The target is hemerythrin from Propionivibrio.

Target sequence: MDSDSVRPYVWRTDFELGIPLIDDQHRVLVKMINEAHHRLNGDPSAAEVSEIVNGLLSYADYHFETEERYAVEYGYDRAHGVAYAEHISEHRAFARDVADVARRLAAGERVETPALLTYLRRWLTDHILELDRRIGDFAGALD

Starting binder sequence: MDVEEVIERMTPSDVVMFYKLFKTFGYSDELVRVIENFLRQKGYSVSDVSREELRDFIRKRQSVIREAFNQ

A model of the two together, with the target as the first chain:
């Protein structure tokens, strides 16, 4: 049993980028994933899984727009163009992969819910600590 | 936040969007029941919404959503 799938997904202090709006949006995503884990415990219906996936993707899309806009406003895209392009690509790949889950659910396929939740949790954690951290460090170095 | 005051100022569509988001991801059964009672009293139907509609609602009401989730 994966120990991450049984523990609540909790906010960590090393998630703090120092950009208040982004940090607040990350807190919302952490809470959404934690609540999704709670509500999908047991044998969820396809409709319940679909509502979770669509809601998470809707908020994530909004959050990615905000993050990408802030990166441009800070000049991160000009200073670190390759890293910025990688970051955009990661956002698009995540959105595509999660939207594919939504399409498979609509087609009547079963989704391994514990695996999905573990993936979302690990993806967000790694994304914040690796890619978003770079934007936060860049913004913090500005005068 | 006074949820009843907030949803009284929303359009019927926005209340449904708010309800779906918080029924799905909210951790407060009391909050969800307040919204359900409001929808029932107003006679609003809870229909399926698209991802685009929900995203647009989130963008429009982002501060209210953040406040509610971070409580």
């Amino acid at each position: 049993m994966d120990s991450d799938s049984v523990r609540p997904y909790v906010w960590r202090t090393d998630f703090e980028l120092g950009i208040p709006l982004i940090d607040d949006q990350h807190r919302v995503l952490v809470k959404m994933i934690n609540e999704a884990h709670h509500r999908l415990n047991g044998d969820p219906s396809a409709a319940e899984v679909s509502e979770i996936v669509n809601g998470l993707l809707s908020y994530a899309d909004y959050h990615f727009e905000t993050e990408e806009r802030y990166a441009v406003e800070y000049g991160y895209d000009r200073a670190h163009g390759v890293a910025y392009a990688e970051h955009i690509s990661e956002h698009r790949a995540f959105a595509r992969d999660v939207a594919d889950v939504a399409r498979r659910l609509a087609a009547g396929e079963r989704v391994e819910t514990p695996a999905l939740l573990t993936y979302l949790r690990r993806w967000l954690t790694d994304h914040i600590l690796e890619l978003d951290r770079r934007i936060g460090d860049f913004a913090g170095a500005l005068d | 936040m006074d949820v009843e005051e907030v949803i009284e100022r929303m359009t019927p569509s926005d209340v449904v969007m708010f309800y779906k988001l918080f029924k799905t991801f909210g951790y407060s059964d009391e909050l969800v029941r307040v919204i359900e009672n409001f929808l029932r009293q107003k006679g609003y139907s809870v229909s399926d919404v698209s991802r685009e509609e929900l995203r647009d609602f989130i963008r429009k009401r982002q501060s209210v959503i953040r406040e509610a989730f971070n409580q």

Every structure and binding change here is computed by a model rather than measured.

Problem: What do the binder replacements Lys20Tyr in helix 2 and Phe69Leu in helix 4 do?

Solution: Computed binding goes down sharply, and the starting binder remains the working design. Lys20 forms a salt bridge with target Glu51, while Phe69 rests against target Val28 and Met32. Losing the charge or the ring could be responsible, but the variant has no reliable pose to inspect.

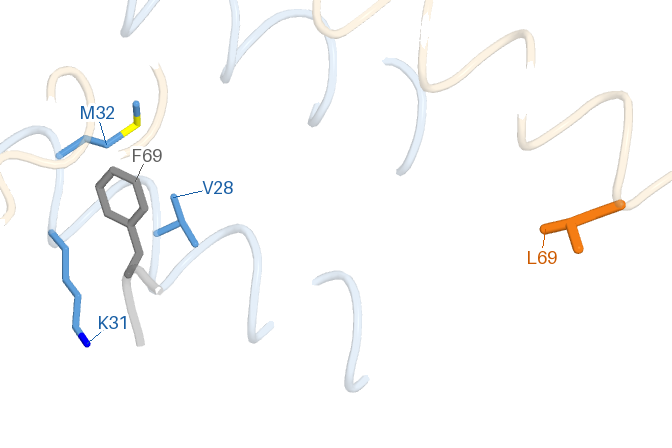
Phe69Leu, overlaid on the earlier pose, near target Val28, Lys31 and Met32, with the old side chain gray, the new one orange and target residues blue. The close-ups each come from a single predicted structure, whose polar contacts are dashed; the description keeps to bonds found in a majority of the models.

Problem: How does the binder fare with Leu21Trp in helix 2, Tyr27Phe in the following loop and Arg51His in helix 4?

Solution: It ranks far worse and cannot be placed with confidence. Leu21 and Tyr27 only graze the target, whereas Arg51 hydrogen-bonds to target Asn54 and Ser58. A shorter histidine may miss those partners, though the other replacements could also hurt.

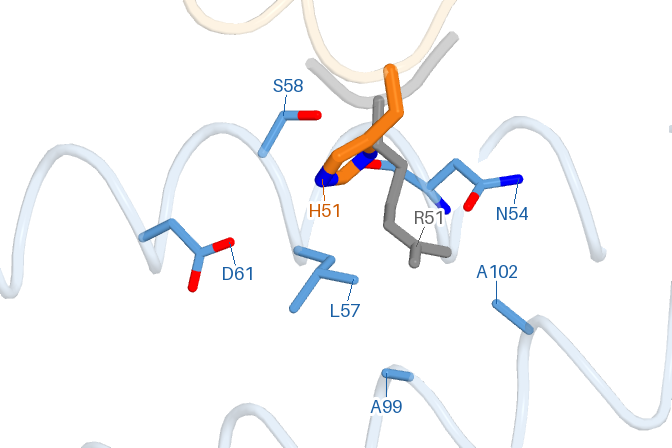
Arg51His near target Asn54, Leu57, Ser58 and Asp61.

Problem: What follows from Phe22Met in helix 2, Leu39Ile in helix 3 and Gln62His in helix 4?

Solution: Computed binding goes up greatly, and all three enter the working design. Gln62 touches and hydrogen-bonds to target Tyr62. His62 instead bonds to target Tyr59 and lies against both tyrosines, a setting that plausibly suits a polar ring. Binder Arg51 also trades its bond to target Asn54 for a salt bridge with Asp61. Binder positions 22 and 39 make no lasting target contact, but this trial cannot credit histidine alone.

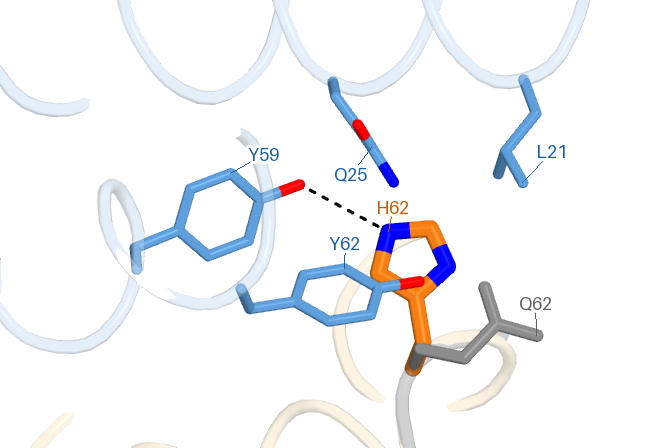
Gln62His near target Tyr59 and Tyr62.

Problem: What happens with Phe25Leu in helix 2 and Gly26Arg in the loop?

Solution: The variant comes out far behind in the prediction. Phe25 covers a largely hydrophobic target patch of Met32, Ile52, Gly55 and Leu56, bordered by Glu35. Leucine loses Leu56 and Glu35, suggesting that it fills the space less well. Arg26 only brushes target Glu35 and Arg39.

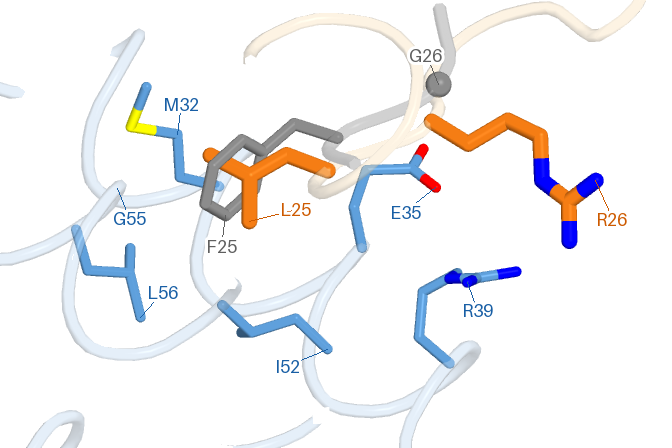
Phe25Leu and Gly26Arg near target Met32, Glu35, Arg39, Ile52 and Leu56.

Problem: What is the effect of Phe25Gln and Tyr27Glu, with Ile58Leu in helix 4?

Solution: The set is computed to be strongly unfavorable, with no dependable pose. Polar glutamine is probably a poor match for the patch beneath Phe25. However, Tyr27 leans on target Lys31, and Ile58 on target Ser58, Tyr59 and Tyr62, so the cause remains open.

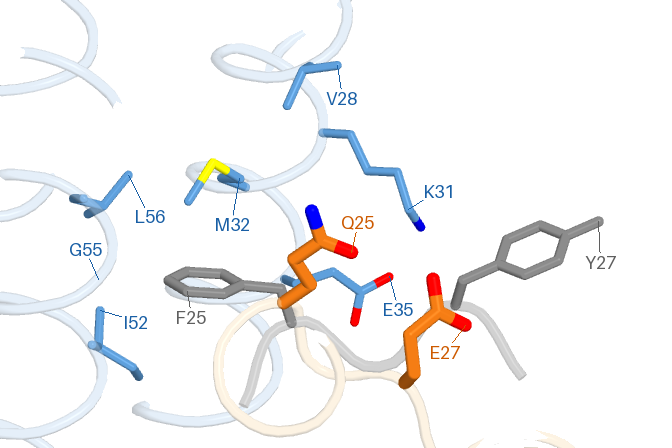
Phe25Gln and Tyr27Glu, overlaid on the earlier pose, near target Lys31, Met32, Ile52 and Leu56.

Problem: How do Arg51Leu, Arg55Lys and Arg66Asn, all in helix 4, compare with the working design?

Solution: They underperform badly in silico. The arginines form salt bridges with target Asp61, Glu65 and Asp24, respectively. Lys55 takes over Asp61, but Leu51 and Asn66 carry no charge. Asn66 bonds to target Tyr59, which binder His62 lets go. Poorer pairing with this acidic surface may explain the drop.

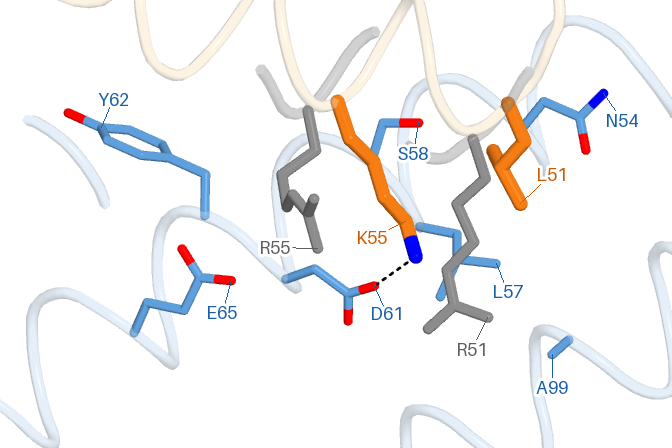
Arg51Leu and Arg55Lys near target Leu57, Ser58, Asp61 and Glu65.

Problem: Where do Thr24Val in helix 2, Tyr27Ser and Ile58Leu leave the binder?

Solution: It ranks much worse. Val24 preserves threonine's contacts with target Arg39, Glu51 and Ile52. Ser27 loses target Lys31, and Leu58 keeps the target tyrosines but loses Ser58. These modest changes do not clearly explain so large a fall.

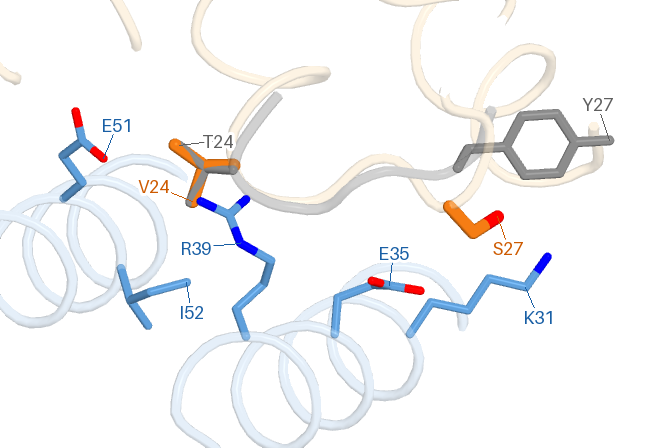
Thr24Val and Tyr27Ser near target Lys31, Arg39, Glu51 and Ile52.

Problem: What comes of Phe25Met, together with Phe69Val and Asn70Met in helix 4?

Solution: Computed binding goes down steeply. Met25 retains only target Met32, and Val69 leaves target Val28 and Met32 for Lys31. Met70 reaches target Arg27, while binder Thr24 loses its backbone hydrogen bond with target Arg39. Flexible or small side chains seem unable to supply the rings' broad coverage.

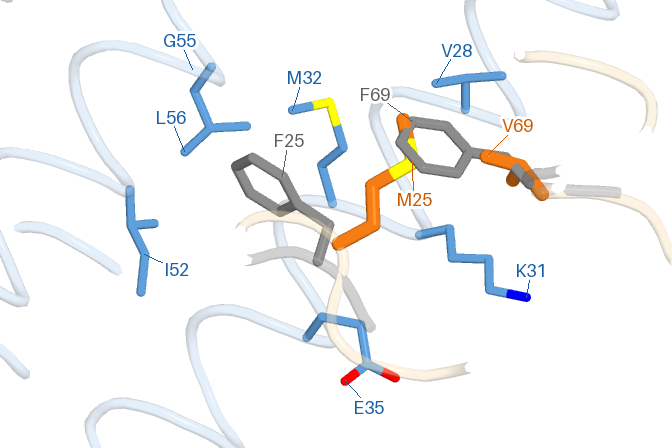
Phe25Met and Phe69Val near target Val28, Lys31, Met32 and Ile52.

Problem: How does helix 4 respond to Arg55Asn, Arg59Lys and Phe69Gln?

Solution: The variant falls far behind in the prediction, and its pose moves. Asn55 only skims the target, and Lys59 keeps the salt bridge with target Glu65 but loses Tyr62. Gln69 gives up target Val28 and Met32 for a backbone hydrogen bond with Lys31, and binder His62 parts from target Tyr59. Lost packing along the helix is a likely cause.

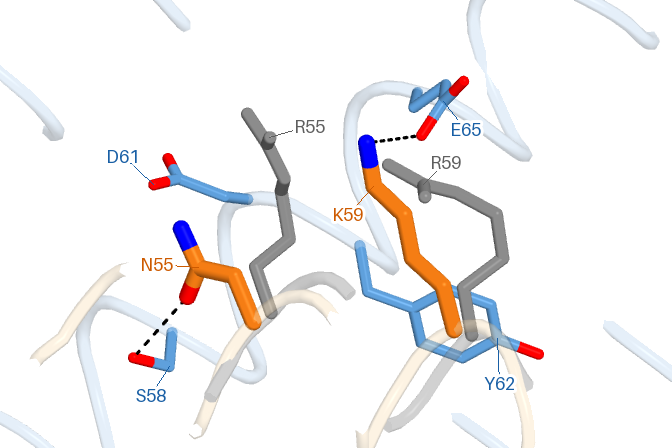
Arg55Asn and Arg59Lys near target Ser58, Asp61, Tyr62 and Glu65.

Problem: What about Lys23Tyr in helix 2, combined with Phe25Met and Phe69Gln?

Solution: This combination is computed to be highly unfavorable and yields no trustworthy pose. Lys23 has only slight contact with target Arg39 in the working design, so suspicion falls mainly on removing the phenylalanines that share target Met32.

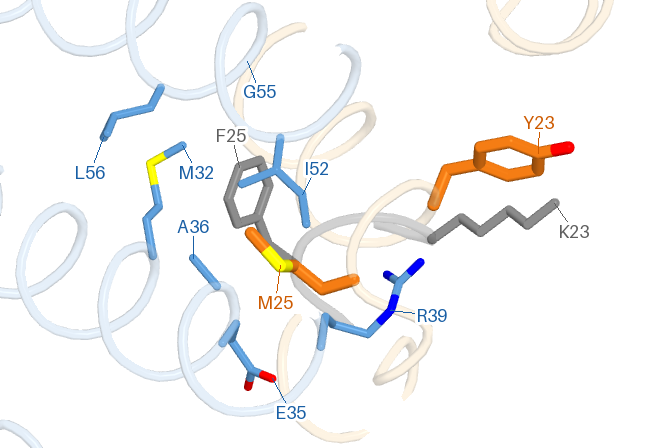
Phe25Met and Lys23Tyr near target Met32, Arg39 and Ile52.

Problem: What results from Tyr27Thr in the loop and Arg55Ala in helix 4?

Solution: The pair outperforms the working design in silico, and both are carried forward. Thr27 merely grazes target Lys31 and Glu35. Ala55 keeps target Ser58 but gives up Asp61, Tyr62 and the Glu65 salt bridge. Binder Gly26 gains a backbone hydrogen bond with target Arg39, so the loop may sit better. Binder Arg51 and Arg59 already pair with target Asp61 and Glu65, perhaps making Arg55 redundant.

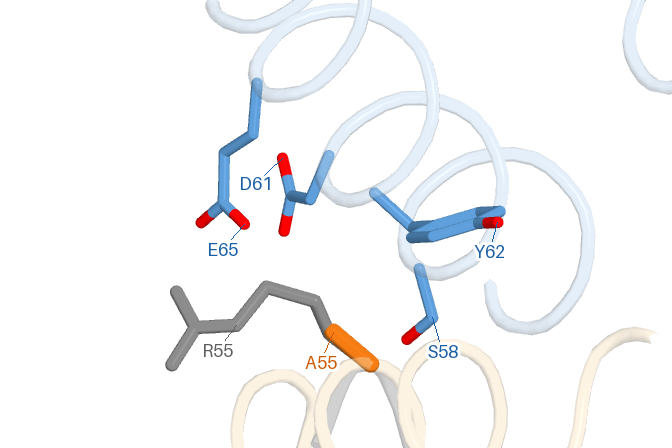
Arg55Ala near target Ser58, Asp61, Tyr62 and Glu65.

Problem: How do Thr24His in helix 2 and Ile58Trp and Arg59Tyr in helix 4 perform?

Solution: They rank far worse, and the binder's placement becomes uncertain. Thr24 sits against target Glu51 and Ile52, and Ile58 against the target tyrosines, so larger rings may crowd both sites. Tyrosine also lacks the charge that pairs binder Arg59 with target Glu65.

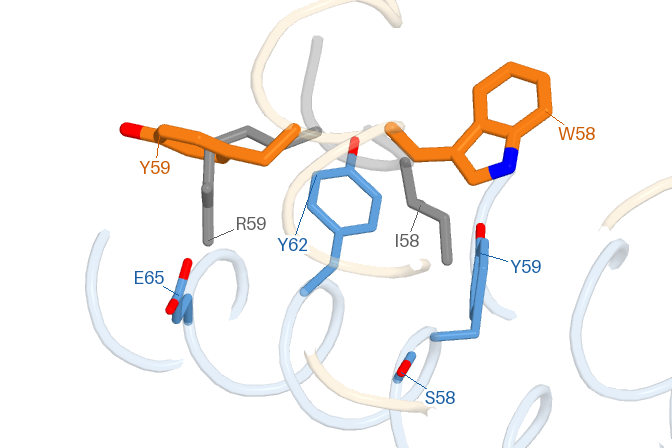
Ile58Trp and Arg59Tyr, overlaid on the earlier pose, near target Ser58, Tyr59, Tyr62 and Glu65.

Problem: What do Arg51Tyr and Leu54Val in helix 4 change?

Solution: Computed binding goes down heavily. Tyr51 reduces the salt bridge with target Asp61 to a hydrogen bond, while Val54 still meets target Ser58. The binder shifts, separating its Thr24, Gly26 and Ala55 from target Glu51, Arg39 and Ser58, respectively. Arginine's charge and reach may help hold the pose.

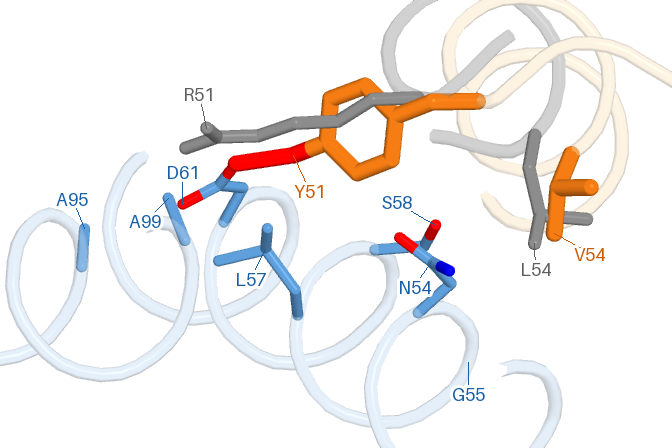
Arg51Tyr and Leu54Val near target Leu57, Ser58 and Asp61.

Problem: How do Arg59Lys and Phe69Tyr in helix 4 fare?

Solution: They come out behind in the prediction. Lys59 stays against target Tyr62 but loses the Glu65 salt bridge. Tyr69 keeps target Val28 and Lys31 but loses Met32, possibly because its hydroxyl suits that nonpolar spot poorly.

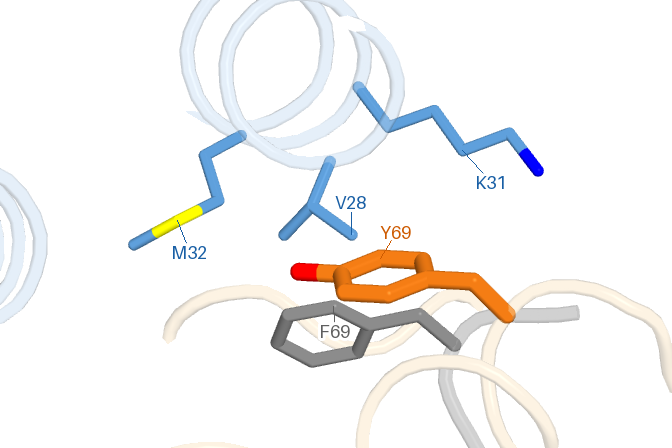
Phe69Tyr near target Val28, Lys31 and Met32.

Problem: What happens with Phe25Val in helix 2, plus Arg51Val and His62Asn in helix 4?

Solution: The variant underperforms severely in silico and finds no convincing pose. Shorter side chains probably undermine the binder's hold on the target's hydrophobic patch, Asp61 and tyrosine pair together, though their shares cannot be separated.

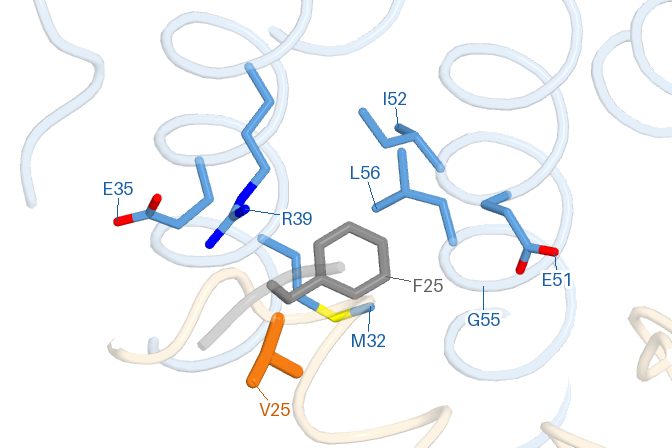
Phe25Val, overlaid on the earlier pose, near target Met32, Ile52, Gly55 and Leu56.

Problem: What is the result of Phe25His in helix 2 and Ala55Leu in helix 4?

Solution: The pair ranks worse. His25 keeps phenylalanine's contacts and hydrogen-bonds to the backbone of target Ile52, but burying a polar ring may be costly. Leu55 trades target Ser58 for Asp61 and Tyr62, perhaps displacing binder Arg51, which loses its Asp61 salt bridge and returns to target Asn54.

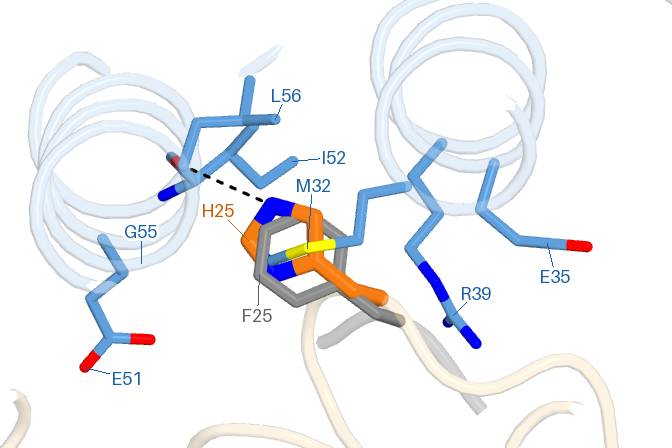
Phe25His near target Met32, Ile52, Gly55 and Leu56.

The best design carries Phe22Met, Tyr27Thr, Leu39Ile, Arg55Ala and Gln62His. It ranks far better than the start, and its interface is predicted with confidence.

Final binder sequence: MDVEEVIERMTPSDVVMFYKLMKTFGTSDELVRVIENFIRQKGYSVSDVSREELADFIRKRHSVIREAFNQ

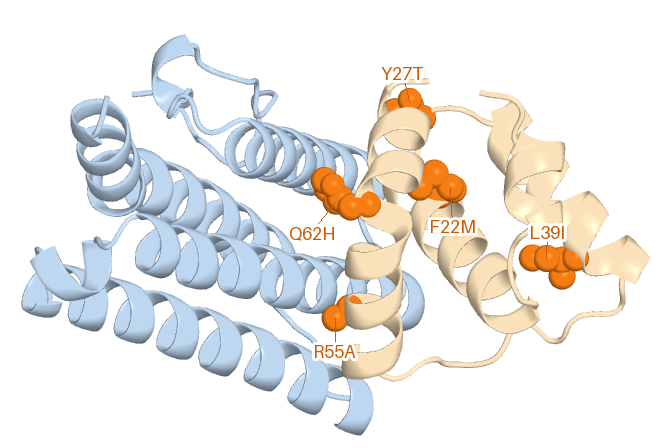
The final complex, with the target pale blue, the binder pale orange and side chains that differ from the start as orange spheres.

The predictions favor a binder that meets this target with helices 2 and 4, though replacements always came in groups, so individual preferences are inferred. They favor nonpolar rings at binder Phe25, over target Met32, Ile52, Gly55 and Leu56, and at Phe69, over target Val28, Lys31 and Met32. The target's Tyr59 and Tyr62 appear to suit the binder's branched Ile58 and polar, aromatic His62.

Positive charge is favored at binder Arg51, Arg59 and Arg66, opposite target Asp61, Glu65 and Asp24, and at Lys20, opposite target Glu51. Compact Thr24 and Gly26 accompany backbone hydrogen bonds with target Arg39, and binder positions 27 and 55 can be small. The predictions advise against shrinking either interface phenylalanine or making it polar, removing those paired charges, or adding bulk at binder positions 24 and 58.